# Editing a nanobody against a bacterial gamma-glutamylcyclotransferase family protein

The starting design was a 125-residue nanobody that sat against the strands of a bacterial gamma-glutamylcyclotransferase family protein, touching it with all three CDR loops. All structures and binding effects described here were predicted by computer, and none was measured at the bench.

Target sequence: MPKVFVYGTLRKGESRSFLLTDCKFLGYAKAKGFLLYNVSSFPGMVPGEGEVIGEVYEIPESLLEKLDKVEDVPNLFRRELIEVVLEDGIGILAYVYLYNKKVDNKLLIPSGDWKDVSKF

Starting nanobody: QVQLVESGGGSVQAGGSLRLSCAASGKTSSIKVMGWFRQAPGKEREGVAALITSNGRTYYADSVKGRFTVSLDNAKNTVYLQMNSLKPEDTALYYCAALTDPSGAISKPEAYGYWGQGTQVTVSA

Numbering runs sequentially along each chain and follows no antibody scheme. The nanobody's CDR2 lay along target Leu81, Ile82 and Glu83 and reached Phe34, while side chains from all three loops gathered around target Leu93.

## CDR2 and the CDR3 rim

The first design changed Asn55 to Lys and Ala105 to Ile. Asn55 had hydrogen-bonded to the backbone of target Leu81, while Ala105 only grazed target Ile90 and Gly91. The pair underperformed the start in silico, and no reliable pose emerged. A lost hydrogen bond or crowding at the rim could be responsible, but the edits were not tested separately.

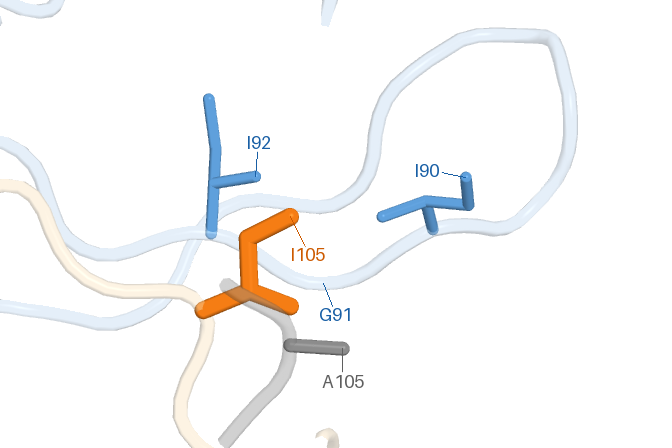
Ala105 to Ile near target Ile90, Gly91 and Ile92, with the old side chain gray, the new one orange and target residues blue. Dashes in these pictures mark polar contacts in a single prediction; the description keeps to bonds found in a majority of the models.

Arg57, which rested on target Phe34, was changed to Pro. This design underperformed in silico and could not be placed with confidence. Proline probably lacks the reach to cover Phe34, and it may also have strained the backbone.

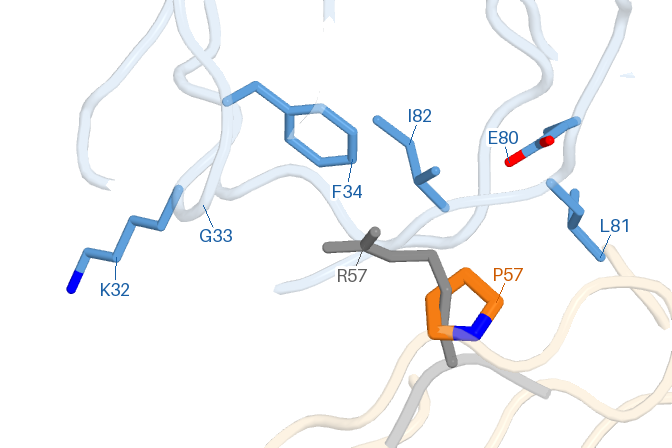
Arg57 to Pro near target Phe34, Glu80, Leu81 and Ile82.

## Hydrophobic contacts around target Leu93

Next came Ser30 to Asp together with Ile106 to Leu. Ser30 had no lasting contact with the target, and Ile106 packed against target Glu83 and Leu93. The combination outperformed the start in silico and became the running best, so both edits were kept. Asp30 still made no steady contact and Leu106 had the same partners as before, so the contacts neither explain the gain nor assign it to either edit.

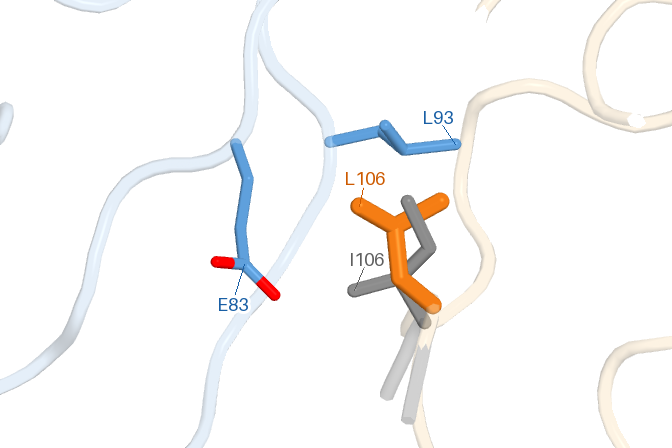
Ile106 to Leu beside target Glu83 and Leu93.

Ile52 to Leu altered a side chain lying against target Leu81 and Ile82. In silico, it underperformed the running best by a wide margin, leaving no dependable pose. The two residues are isomers, which suggests that this spot depends on shape: isoleucine branches close to the backbone, and leucine farther out.

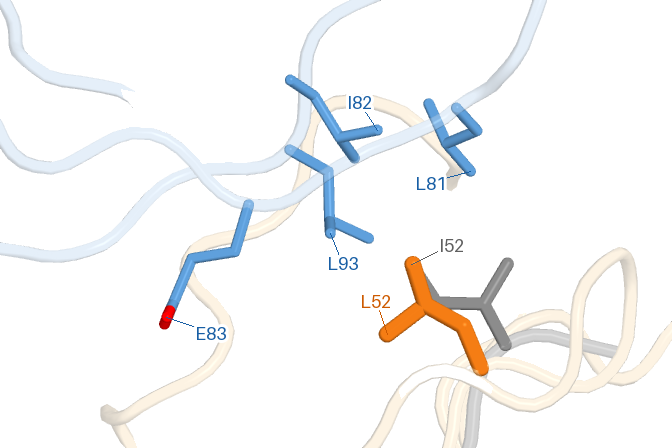
Ile52 to Leu near target Leu81, Ile82, Glu83 and Leu93.

Leu99, packed against target Leu93, was changed to Phe. The result underperformed in silico, with its placement uncertain. A rigid ring may not fit the space that leucine filled.

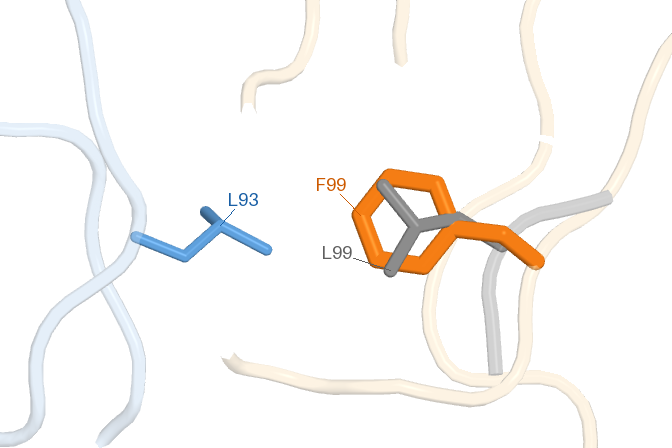
Leu99 to Phe beside target Leu93.

## CDR3 across the strands

Ser107 had no persistent target contact when it was changed to Arg. This design strongly outperformed the running best in silico and took its place. Arg107 lay against target Glu83 and formed a salt bridge with it. The long, positive side chain probably paid off by reaching a carboxylate that serine could not.

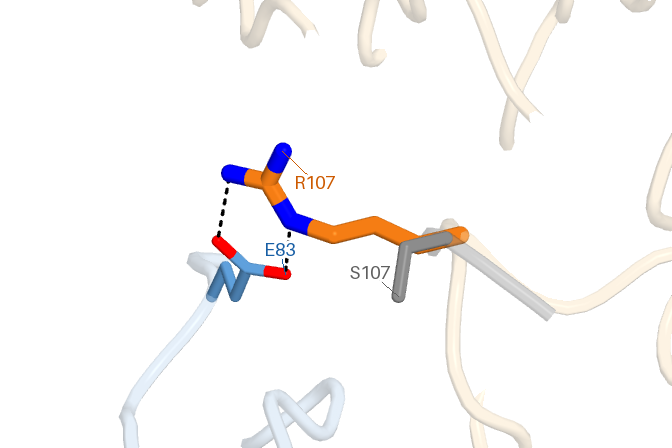
Ser107 to Arg beside target Glu83.

Ser103 to Pro replaced a residue whose backbone hydrogen-bonded to target Lys3. The design underperformed badly in silico. Pro103 packed against target Leu81 and Leu93, but the Lys3 bond was gone, and the nanobody's Pro102 lost its contact with Leu81. A second consecutive proline likely forced the loop into a less suitable shape.

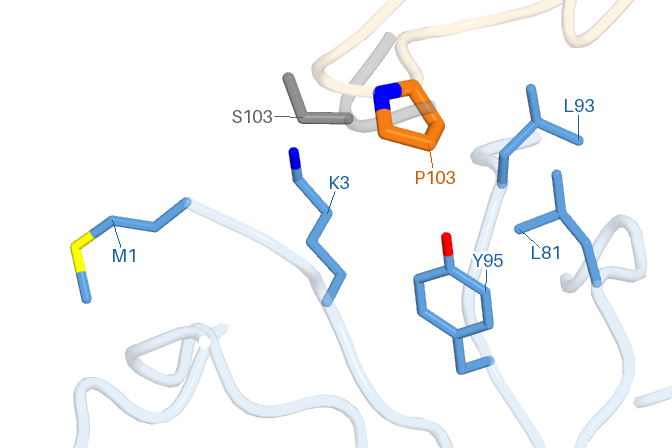
Ser103 to Pro near target Lys3, Leu81, Leu93 and Tyr95.

Another design changed Leu99, still resting on target Leu93, to Gln. It heavily underperformed the running best in silico. Gln99 only brushed Leu93, probably because a polar amide is a poor partner for a hydrocarbon side chain. Together with the Phe result, this suggests that both size and hydrophobicity matter here.

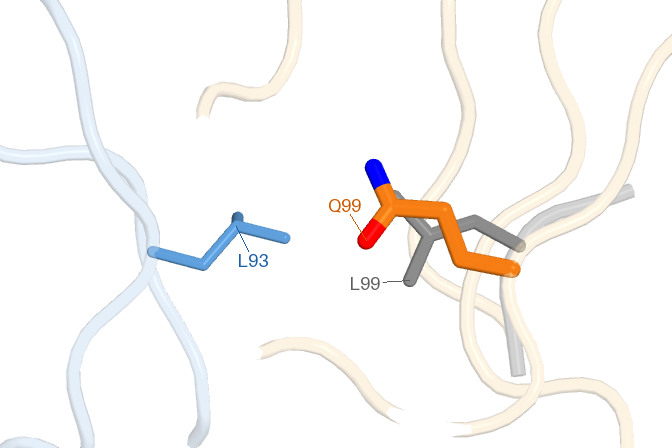
Leu99 to Gln beside target Leu93.

Val33 to Leu was paired with Leu106 to Tyr. By then Val33 barely reached target Leu93, while Leu106 lay against target Glu83 and Leu93. Together they underperformed by a large margin in silico. Leu33 now packed on Leu93, as did the nanobody's Pro102, and Tyr106 added a hydrogen bond to Glu83 and contact with target Ile92. However, Leu99 came away from Leu93, and Gly104 lost its backbone hydrogen bond to that residue. The added bulk seems to have displaced CDR3, though neither edit can be blamed alone.

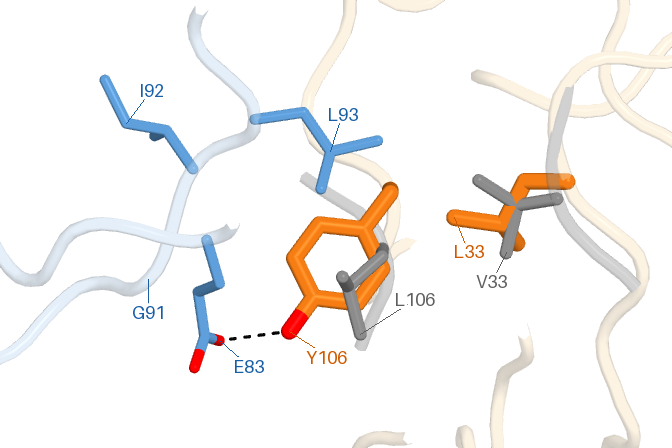
Leu106 to Tyr and Val33 to Leu near target Glu83, Gly91, Ile92 and Leu93.

## The target's Phe34 and Lys3 edges

In the running best, Arg57 leaned on target Phe34 and formed a salt bridge with target Glu80. Changing Arg57 to Ala gave a design that underperformed in silico. Ala57 held no steady contact, presumably because a methyl group is too short to reach either partner.

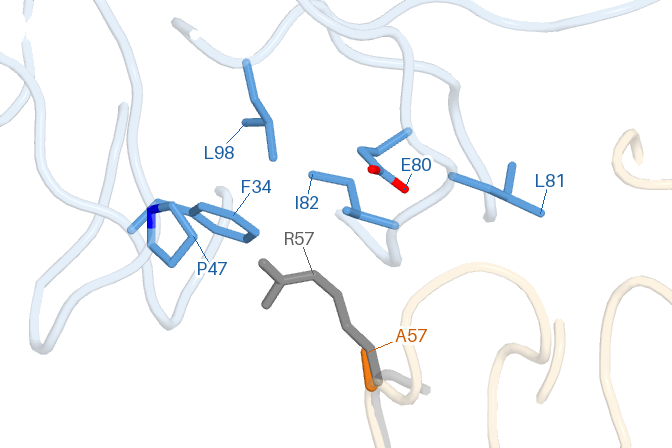
Arg57 to Ala near target Phe34, Pro47, Glu80, Ile82 and Leu98.

Ser103, with its backbone bond to target Lys3, was then changed to Phe. In silico, this design underperformed the running best. Phe103 kept the bond and packed against target Met1, Pro2, Lys3, Leu81 and Tyr95, and the nanobody's Ile52 gained contact with target Leu93. Meanwhile, Leu99 lost Leu93 and Pro102 lost Leu81. The ring apparently made its new contacts at the expense of the loop's existing fit.

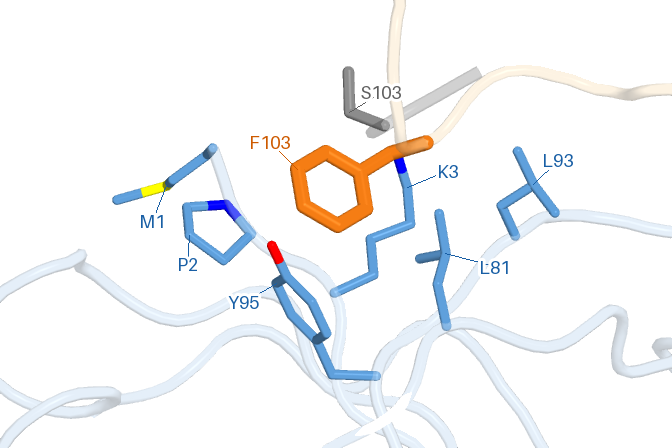
Ser103 to Phe near target Met1, Pro2, Lys3, Leu81 and Tyr95.

Arg57 to Phe replaced the side chain that touched target Phe34 and paired with target Glu80. It outperformed the running best in silico and was carried forward. Phe57 settled against target Phe34, Pro47, Ile82 and Leu98. Covering this nonpolar patch was probably worth more than the salt bridge, and the Ala and Pro results suggest that a large side chain is needed to do it.

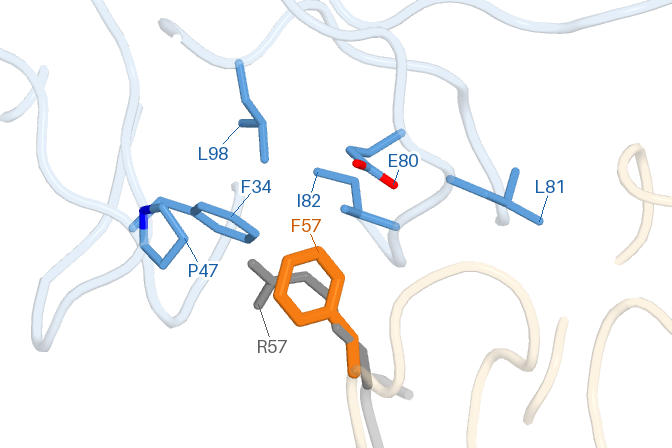
Arg57 to Phe among target Phe34, Pro47, Ile82 and Leu98, with Glu80 nearby.

## Along target Glu80 to Glu83, and across to Leu93

One design combined Asn55 to Leu with Tyr59 to Asp. Asn55 had hydrogen-bonded to target Glu80 and the backbone of target Leu81, while Tyr59 lay on target Glu83 and bonded to its backbone. The pair severely underperformed in silico, with no trustworthy pose. Leucine's side chain cannot hydrogen-bond, and aspartate would put a negative charge near Glu83, so either edit could have contributed.

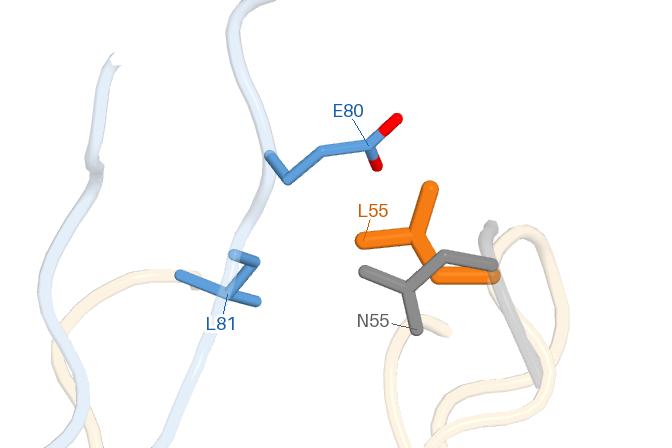
Asn55 to Leu near target Glu80 and Leu81, with the variant laid onto the earlier design's pose.

Leu106, in contact with target Glu83 and Leu93, was changed to Arg. The design underperformed in silico. Arg106 kept both partners and made a salt bridge with Glu83, but neighboring Arg107 stopped packing against that glutamate. The two arginines may have competed for one acid.

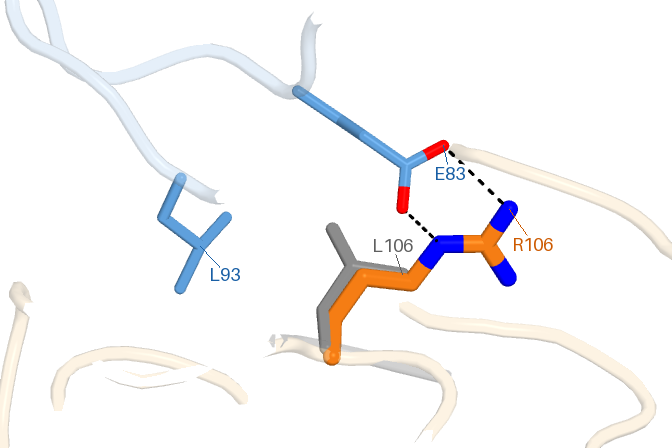
Leu106 to Arg beside target Glu83 and Leu93.

Gly104 to Val changed a residue joined to target Leu93 by a backbone-to-backbone hydrogen bond. It underperformed the running best in silico. Val104 merely skimmed Leu93, Leu99 lost its packing there, and Leu106 lost target Glu83. Glycine probably permits a close approach or a backbone turn that branched valine cannot manage.

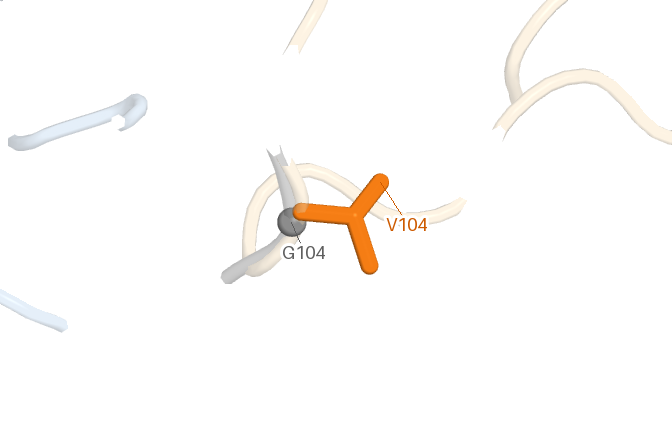
Gly104 to Val, with no target residue close enough to be drawn.

Phe57 to Arg was tried alongside Leu106 to Gly. Phe57 had covered target Phe34, Pro47, Ile82 and Leu98, and Leu106 had packed against target Glu83 and Leu93. In silico, the design underperformed sharply. Arg57 retained only Phe34, Gly106 hardly touched Leu93, and Gly104 lost its backbone bond to Leu93. The reversal at position 57 undid an earlier gain, and removing the leucine probably added to the cost.

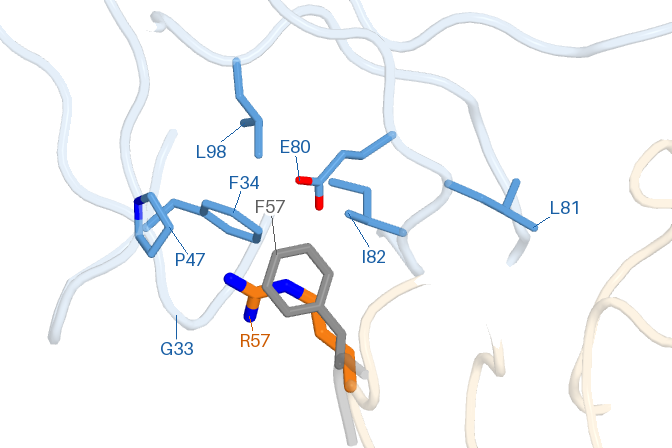
Phe57 to Arg near target Phe34, Pro47, Glu80, Ile82 and Leu98.

## What this target wants from a binder

The overall best design carried Ser30 to Asp, Arg57 to Phe, Ile106 to Leu and Ser107 to Arg. It far outperformed the start in silico, and its interface was predicted with confidence.

Final nanobody: QVQLVESGGGSVQAGGSLRLSCAASGKTSDIKVMGWFRQAPGKEREGVAALITSNGFTYYADSVKGRFTVSLDNAKNTVYLQMNSLKPEDTALYYCAALTDPSGALRKPEAYGYWGQGTQVTVSA

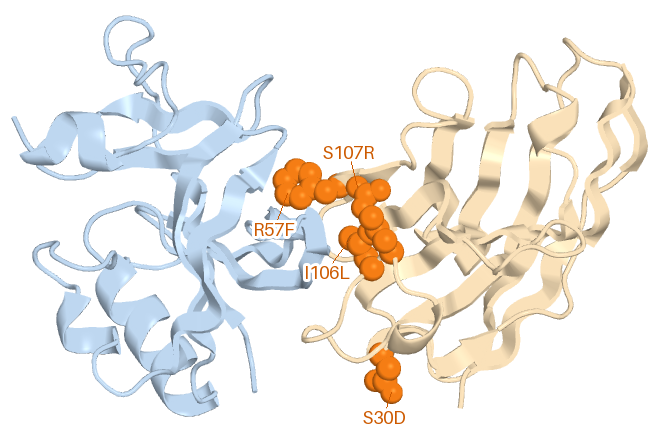
The final complex, with the target pale blue, the nanobody pale orange and the side chains that differ from the start as orange spheres.

In CDR2, the predictions favor an aromatic ring at position 57 over the target's Phe34 patch, and isoleucine at 52 against target Leu81 and Ile82. Asn55 and Tyr59 supply hydrogen bonds along the target's Glu80 to Glu83 stretch and look worth keeping, although they were only changed in paired edits.

In CDR3, the predictions favor arginine at 107 for target Glu83 and medium-sized aliphatic side chains at 99 and 106 for target Leu93. Pro102 rests on target Leu81, while the small Ser103 and Gly104 make backbone bonds to target Lys3 and Leu93.

The computed results argue against short side chains at 57, a ring or an amide at 99, proline or bulk at 103, branching at 104, and a second arginine at 106. New contacts around target Leu93 tended not to help when they displaced the ones CDR3 already had.